The target was a bacterial cold-shock protein.

Target sequence: MATGVVKWFDGRKGYGFIMGPGGQDVFVHYSALVCDGFKVLRQGQEVEYDMHSTSKGLQALAVRALKRRATTAASQV

Starting nanobody, numbered sequentially rather than by an antibody scheme: QVQLVESGGGLVQPGGSLRLSCAASGITFIYNPVGWYRQAPGKQRELVARSLRPGVTEYADSVKGRFTISRDNDKSTVYLQMNSLKPEDTAVYYCNIEEPNFTGGGTENSWGQGTQVTVSS

Structure prediction before any mutation:
């Protein structure tokens, strides 16, 4: 179980990246999101996830939003 | 290494139809936006149709209702069915695949070499 902040996510394409431990980029596909409704994330959103290493790089599975944490330190686009 | 090969272009009369195909190798079609762009001489390359996540497609206004994009992920192939062709559809049509860049946290695009479509009486 890891936590991170969404770097960017394109809702129409259905994928993006999370800023993971040590500043590593972690790929996230919409199918990995655990939520009701249309599966999207927002830039700067705090999430928890299972981090997996793949042949292409790091990928997030079982991604869940961390509610009530969005007001901490500002993030840049 | 991703390679894209377009086919199905040619000369057709106005009102006619063509079906373009784009065969991809070196890639698995799981997460990739795929699409068709076109470029007429002296003009900028423009989007024609794009297939994004399931249920999300994009079409240029000039082709809506006439062109249909589809994909067969098992065959790694993207199609463009072009009906009711007009002279203004004359262009080189390019296949495009976008991939996530896991190292940089961005995206990369791969392009085919293009197939000519000419609509002339």
């Amino acid at each position: 179980m890891a936590t991170g902040v969404v770097k960017w996510f394109d809702g129409r394409k259905g994928y993006g990246f999370i800023m993971g431990p040590g500043g590593q980029d972690v790929f996230v596909h919409y199918s990995a999101l655990v939520c009701d409704g249309f599966k999207v994330l927002r830039q700067g959103q705090e999430v928890e996830y299972d981090m997996h290493s793949t042949s292409k790089g790091l990928q997030a599975l079982a991604v869940r939003a961390l509610k009530r944490r969005a007001t901490t330190a500002a993030s840049q686009v | 290494q991703v390679q894209l090969v377009e086919s199905g272009g040619g000369l057709v009369q106005p009102g006619g139809s063509l079906r373009l195909s784009c065969a991809a190798s070196g890639i698995t079609f799981i997460y990739n936006p795929v699409g068709w762009y076109r470029q007429a001489p002296g003009k900028q390359r423009e989007l024609v149709a794009r297939s994004l996540r399931p249920g999300v497609t994009e079409y240029a206004d000039s082709v809506k209702g006439r062109f249909t994009i589809s994909r067969d992920n098992d065959k790694s192939t993207v199609y463009l069915q072009m009906n009711s062709l007009k002279p203004e559809d004359t262009a080189v049509y390019y296949c495009n695949i976008e991939e996530p860049n896991f190292t940089g946290g961005g995206t990369e695009n791969s392009w085919g070499q293009g197939t000519q479509v000419t609509v002339s009486s």

All structures and effects described here were computed, and none was measured by experiment.

The first candidate carried E58Y+G106F. The binder's Glu58, in CDR2, had formed a salt bridge with target Arg12, while Gly106 in CDR3 only grazed target Trp8 and Phe17. Following these changes, the complex showed impaired predicted binding, so the starting design remained the template, the best design so far. Neither new ring found a steady contact, and binder Arg53 lost its backbone hydrogen bond to Arg12. Giving up a charge pair for unused bulk probably hurt.

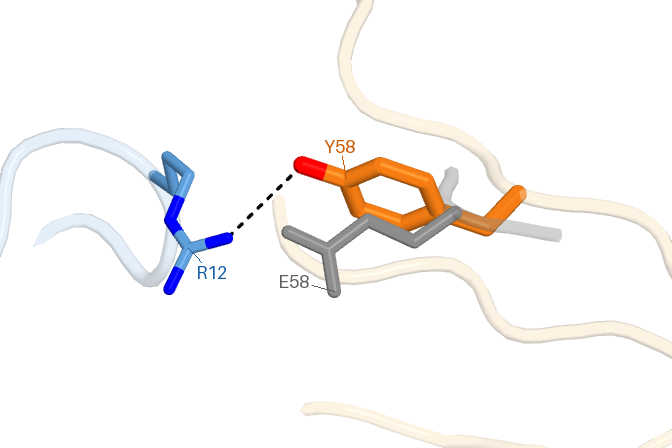
E58Y beside target Arg12, with the old side chain in gray, the new one in orange and the target in blue. Dashes in these pictures mark polar contacts in a single prediction; some don't hold up in repeat predictions, and the text doesn't count them.

In T57P+P100E, binder Thr57 had brushed target Arg12, and Pro100 in CDR3 had rested on target Tyr15, Phe17 and Phe27. Predicted binding trailed far behind the template's. The complex could not be modelled with confidence, so any explanation is tentative, but a charged glutamate seems ill suited to three aromatic rings.

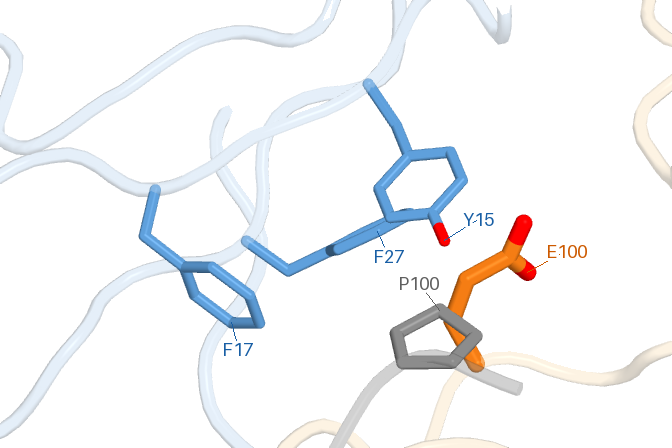
P100E with target Tyr15, Phe17 and Phe27.

F102L+G104D altered two CDR3 residues: Phe102, which lay against target Phe27, Lys56 and Gly57, and Gly104, which skimmed target Lys7 and Asp25. Computed binding strength seemed lower than the template's. Both replacements kept the same neighbors, so the contacts gave no clear explanation. Leucine may have covered the patch less well than a ring.

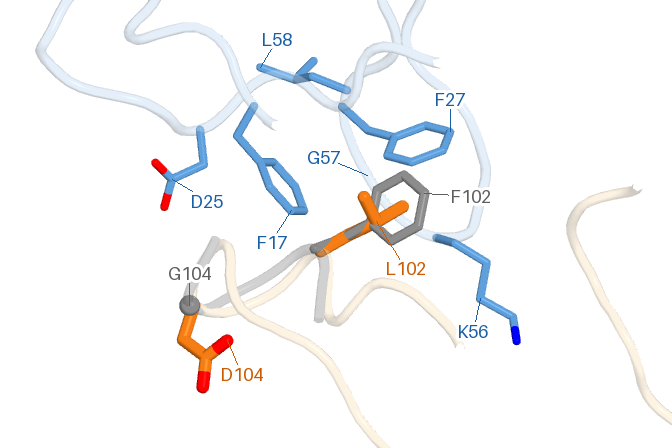
F102L+G104D with target Phe17, Asp25, Phe27, Lys56, Gly57 and Leu58.

Next came P33S+V56D. Pro33 in CDR1 had leaned on target Lys13 and Tyr15, and Val56 in CDR2 on target Arg12. The variant's predicted engagement with the target likely intensified, and it became the template. Asp56 added a salt bridge to Arg12, and binder Tyr31 gained a hydrogen bond to target Gln59. These gains may have outweighed Ser33's faint contact and the loss of binder Glu98's hydrogen bond to Tyr15.

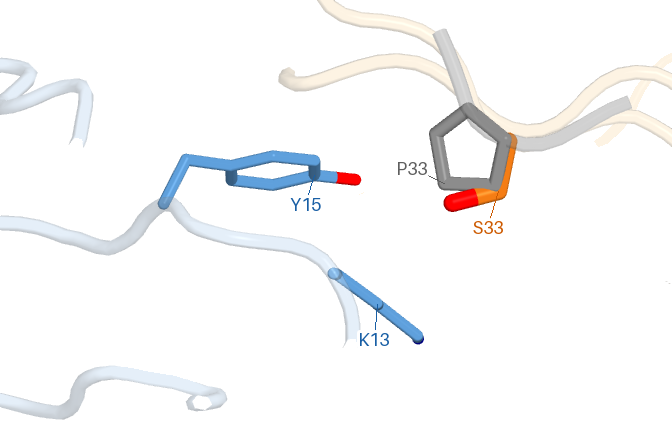
P33S with target Lys13 and Tyr15.

Y31L+P100M replaced Tyr31 in CDR1, which touched target Phe27 and His29 besides bonding to Gln59, and Pro100 on the target's aromatic patch. The mutant was expected to bind far less avidly than the template. No reliable pose emerged. Both replacements were hydrophobic, hinting that greasiness alone could not stand in for the shapes of these rings.

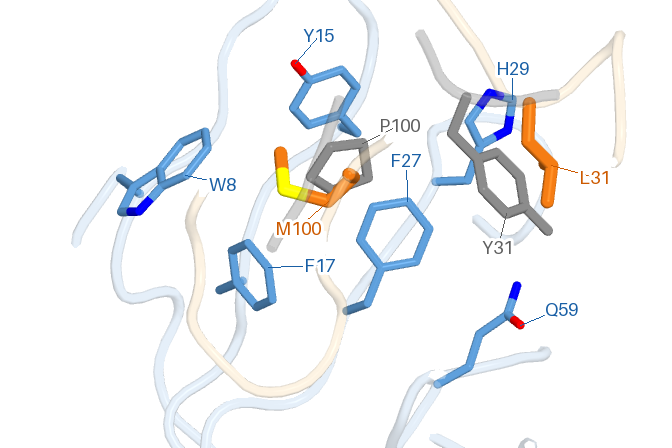
Y31L+P100M with target Trp8, Tyr15, Phe17, Phe27, His29 and Gln59.

E98V+E99N removed two CDR3 acids, which had formed salt bridges with target Lys13 and Lys56, respectively. The effect on predicted binding was strongly negative. Val98 barely reached Lys13, and both new residues only grazed target Tyr15. Neutral side chains probably left the lysines without partners.

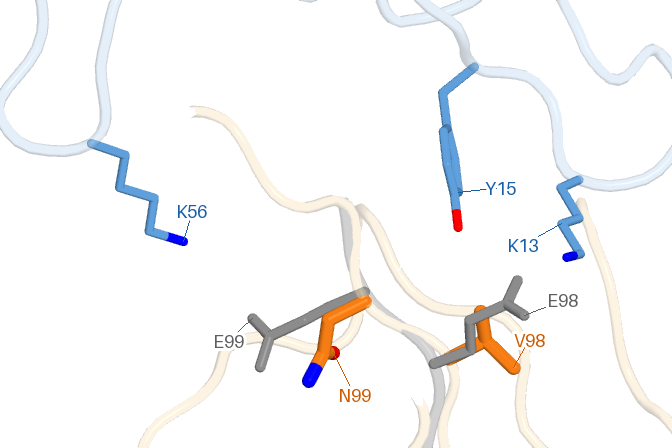
E98V+E99N with target Lys13, Tyr15 and Lys56.

In S33I+D56I+G104T, binder Ser33 had hardly touched target Lys13, Asp56 had paired with target Arg12, and Gly104 had skimmed target Lys7 and Asp25. Following these changes, the complex showed improved predicted binding and became the template. Ile33 settled against Lys13 and target Tyr15, Ile56 stayed on Arg12 without the salt bridge, and Thr104 made a backbone hydrogen bond to Lys7. Binder Glu98 also recovered its bond to Tyr15. Lysine and arginine have long carbon stems, which plausibly suited the isoleucines, though no single change could be credited.

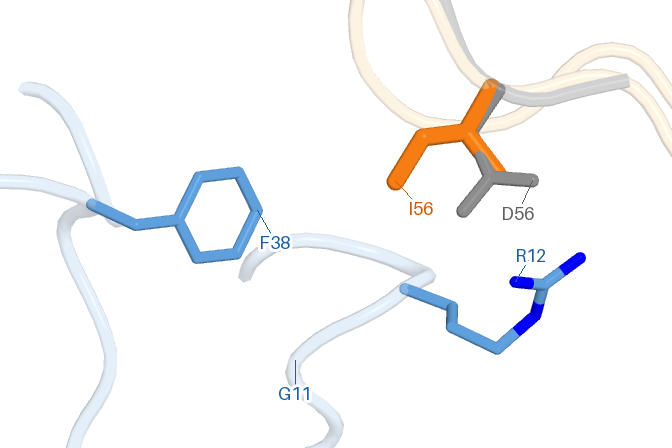
D56I with target Gly11, Arg12 and Phe38.

L52M+E108D changed Leu52 in CDR2, which rested on target Arg12, and Glu108 in CDR3, which had no steady contact. Predicted binding surpassed the template's, and both changes were carried forward. Met52 reached target Lys13 as well as Arg12, and binder Phe102 picked up target Leu58. Asp108 stayed clear of the target, so flexible methionine seemed the likelier contributor.

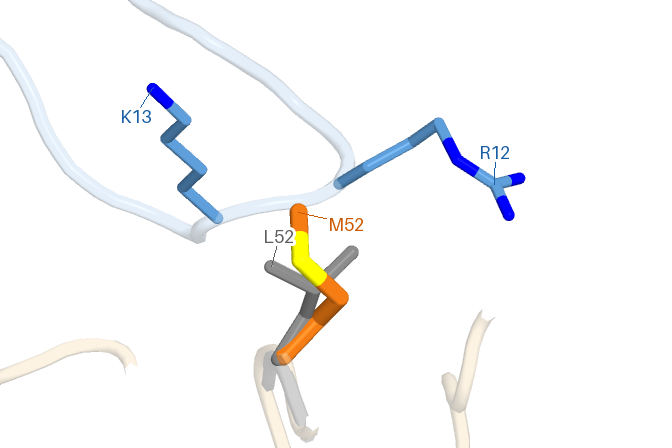
L52M with target Arg12 and Lys13.

In F29L+G105Y+G106A, binder Phe29 had lacked a steady contact, Gly105 had hydrogen-bonded through its backbone to target Trp8 and Asp25, and Gly106 had grazed target Trp8 and Phe17. Computed binding strength seemed far lower than the template's. Tyr105 bonded to target Lys7 and Asp25 and lay on Trp8 and Phe17, while the other two replacements made no lasting contact. However, binder Tyr31, Ile33 and Arg53 each lost an interaction, suggesting that fitting the new ring had shifted the whole binder.

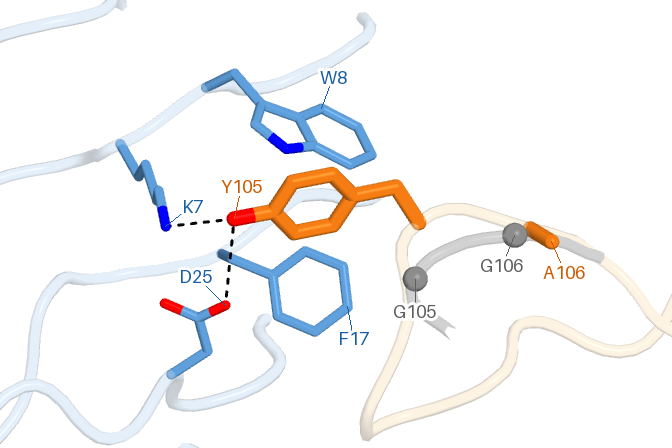
G105Y+G106A with target Lys7, Trp8, Phe17 and Asp25, the old binder overlaid on the new pose.

I56L+E98A+N101I altered binder Ile56 on target Arg12, Glu98, which held target Lys13 by a salt bridge and Tyr15 by a hydrogen bond, and Asn101, which brushed target Phe17. The variant's predicted engagement likely faded sharply. Leu56 and Ile101 kept their predecessors' contacts, but Ala98 made none, and binder Tyr31, Ile33 and Arg53 again lost interactions. The missing acid was the most plausible cause.

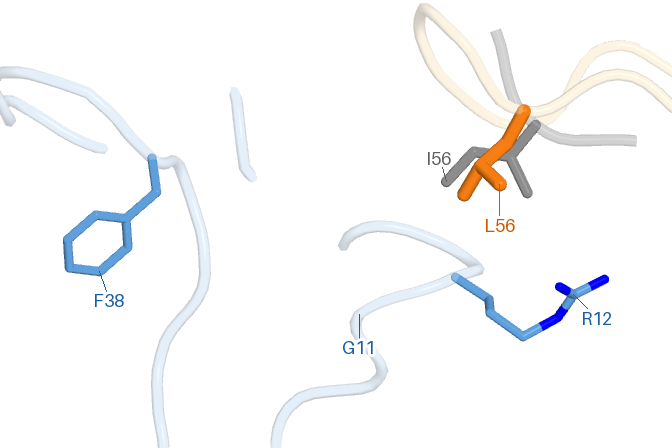
I56L with target Gly11, Arg12 and Phe38.

Y31G+T104A trimmed binder Tyr31, which lay on target Phe27 and His29, and Thr104, with its backbone bond to target Lys7. The mutant was expected to bind less avidly than the template. Gly31 only skimmed target Tyr15 and His29, Ala104 lost the bond, and binder Glu98 let go of Tyr15. Smaller residues probably left the interface underfilled.

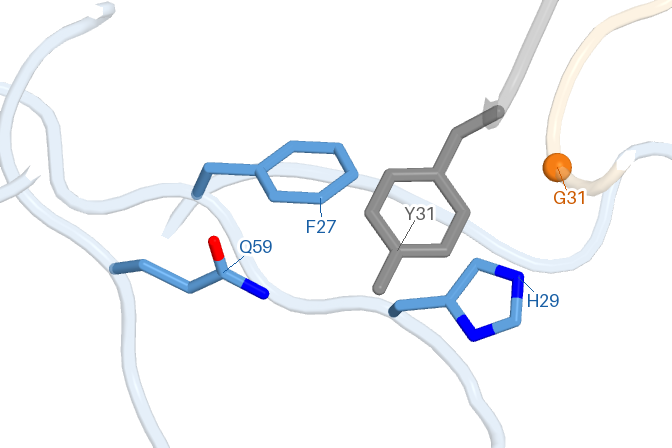
Y31G with target Phe27, His29 and Gln59.

M52L+R53Y changed adjacent CDR2 residues. Met52 had covered target Arg12 and Lys13. Arg53 had hydrogen-bonded to the backbone of target Gly11, Arg12 and Lys39 while nestling against Arg12, Lys13, Gly14, Tyr30 and Phe38. The effect on predicted binding was negative. Leu52 kept only Arg12, and Tyr53 only Tyr30. A stiff ring apparently could not copy arginine's reach and multiple hydrogen bond donors.

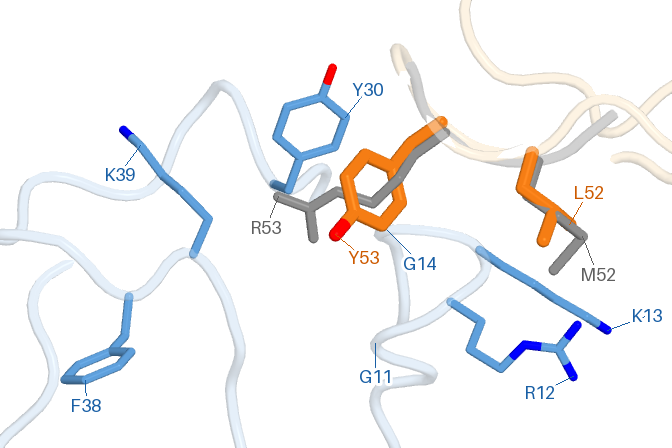
M52L+R53Y with target Gly11, Arg12, Lys13, Gly14, Tyr30, Phe38 and Lys39.

F29Y+Y31T+G105R replaced the binder's uninvolved Phe29, Tyr31 on target Phe27 and His29, and Gly105, whose backbone bonded to target Trp8 and Asp25. Following these changes, the complex showed severely impaired predicted binding. Tyr29 reached target Phe27 and Lys56, and Arg105 formed a salt bridge with Asp25. But the glycine's bonds vanished, Thr31 kept only His29, and binder Ile33, Arg53 and Glu98 each shed a contact. The additions seemingly came at the expense of the existing fit.

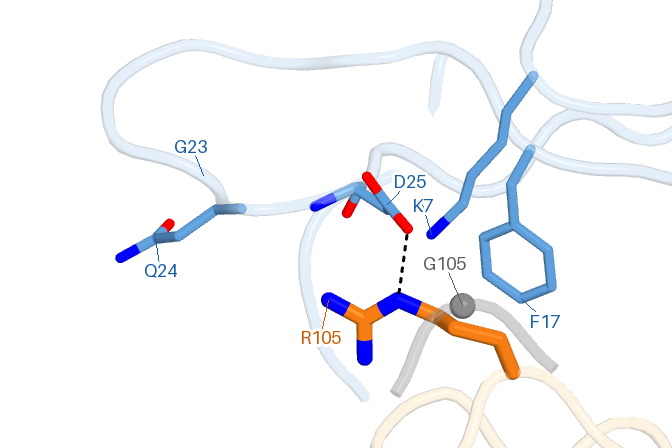
G105R with target Lys7, Phe17, Gly23, Gln24 and Asp25.

R53I+G105F changed binder Arg53, with its network around target Gly11, Arg12 and Lys39, and Gly105, bonded to target Trp8 and Asp25. Predicted binding trailed the template's. Ile53 kept the backbone bond to Arg12 but lost those to Gly11 and Lys39. Phe105 lay on target Phe17, Gln24 and Asp25 but stayed bonded only to Trp8, and binder Thr104 released target Lys7. Nonpolar contact probably failed to repay the lost hydrogen bonds.

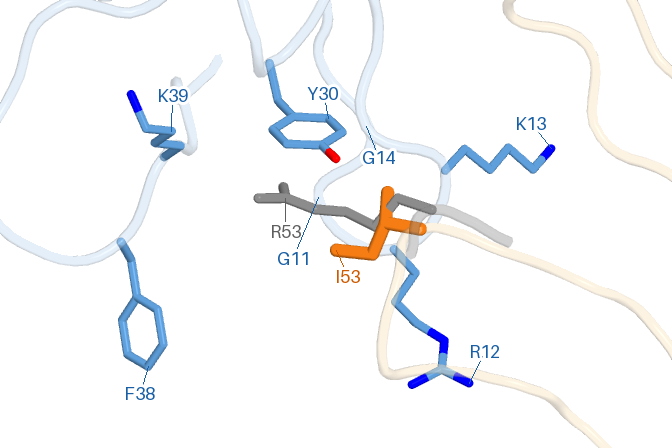
R53I with target Gly11, Arg12, Lys13, Gly14, Tyr30, Phe38 and Lys39.

In Y31F+F102H+T103S, binder Tyr31 had touched target Phe27 and His29, Phe102 had covered target Phe27, Lys56, Gly57 and Leu58, and Thr103 had grazed target Asp25. Computed binding strength seemed much lower than the template's. Phe31 and Ser103 kept the same neighbors, while His102 traded Leu58 for target Phe17 and bonded to the Lys56 backbone. Histidine may have been too polar here, but the contacts did not explain so large a drop.

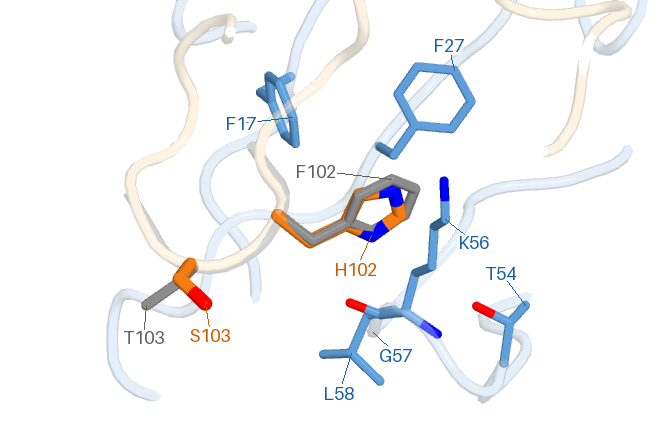
F102H+T103S with target Phe17, Phe27, Thr54, Lys56, Gly57 and Leu58.

Y31I+G106S+T107F altered binder Tyr31 on target Phe27 and His29, Gly106 near target Trp8 and Phe17, and Thr107, which sat against target Trp8 and Tyr15. The variant's predicted engagement likely weakened greatly. Ile31 and Ser106 preserved the old contacts, and Phe107 lost Tyr15. That seemed too little to account for the result, though losing a flexible glycine might have strained the loop.

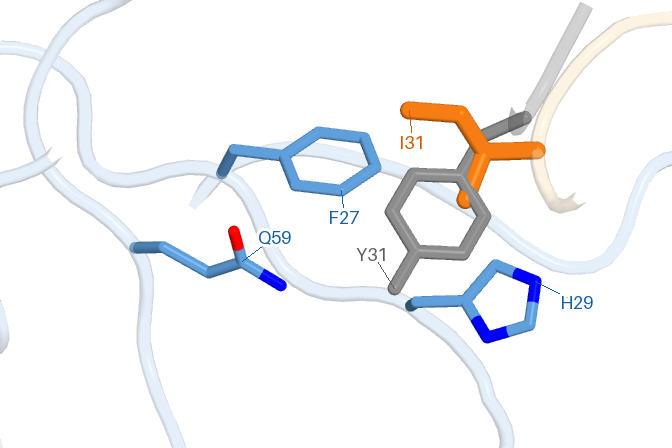
Y31I with target Phe27, His29 and Gln59.

P100S+N101K replaced binder Pro100, on target Tyr15, Phe17 and Phe27, and Asn101, at the edge of Phe17. The mutant was expected to bind far less avidly than the template. Ser100 lost Phe17, and Lys101 merely brushed it. Binder Arg53, Phe102 and Thr104 also lost interactions, suggesting that proline had both filled the aromatic patch and braced CDR3.

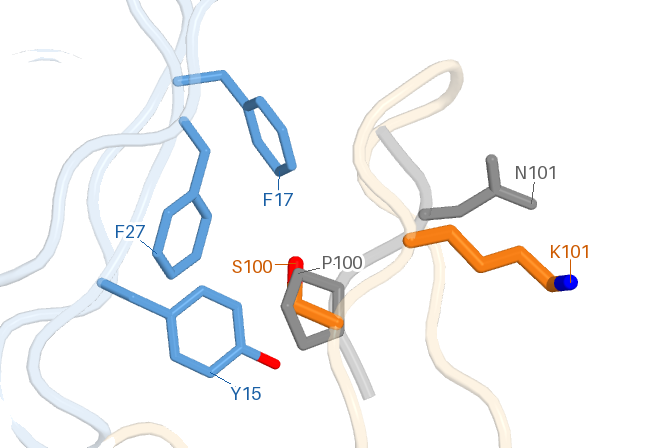
P100S+N101K with target Tyr15, Phe17 and Phe27.

In P54F+I56D+E98N, binder Pro54 had rested on target Tyr30, Ile56 on target Arg12, and Glu98 had held target Lys13 and Tyr15. The effect on predicted binding was strongly negative. Phe54 stayed on Tyr30, and Asn98 hydrogen-bonded to both of glutamate's partners but could form no salt bridge. Asp56 missed Arg12 this time, and binder Arg50 came close to that like charge. Weaker charge pairing probably contributed.

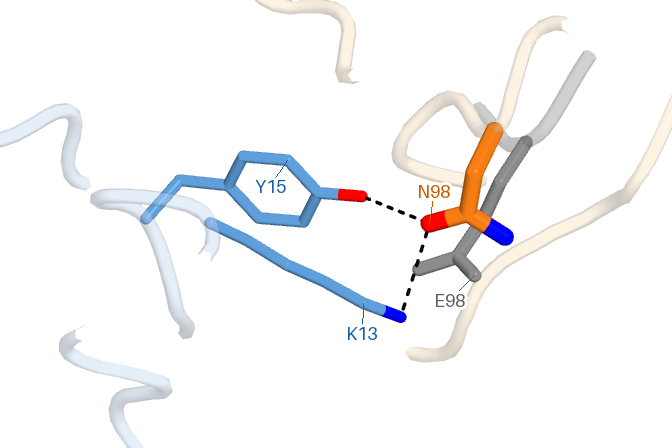
E98N with target Lys13 and Tyr15.

The best design came from the L52M+E108D candidate and differed from the start by P33I+L52M+V56I+G104T+E108D. It had a confidently modelled interface and was predicted to bind far better than the starting nanobody.

Final sequence: QVQLVESGGGLVQPGGSLRLSCAASGITFIYNIVGWYRQAPGKQRELVARSMRPGITEYADSVKGRFTISRDNDKSTVYLQMNSLKPEDTAVYYCNIEEPNFTTGGTDNSWGQGTQVTVSS

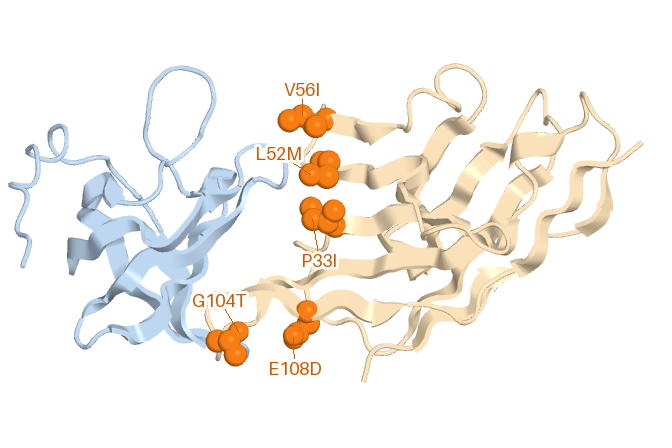
The final complex, with the target in pale blue, the binder in pale orange and side chains that differ from the start as orange spheres.

Because changes always came in groups, the lessons for individual positions remain inferences. On the target's aromatic face, the predictions favored binder Pro100 over Tyr15, Phe17 and Phe27, flanked by Tyr31 against His29 and Phe102 against the Lys56 to Leu58 stretch. At the target's basic loop, they favored acids at binder positions 98 and 58, paired with Lys13 and Arg12, and hydrophobic Ile33, Met52 and Ile56 alongside those same side chains. Binder Arg53 suited the target backbone at Gly11, Arg12 and Lys39, while Thr104 and Gly105 supplied backbone hydrogen bonds to target Lys7, Trp8 and Asp25.

The predictions argued against neutralizing binder Glu98, replacing Tyr31, Arg53, Pro100 or Phe102 even with similar residues, and putting a large side chain at position 105, where new contacts repeatedly came with losses elsewhere.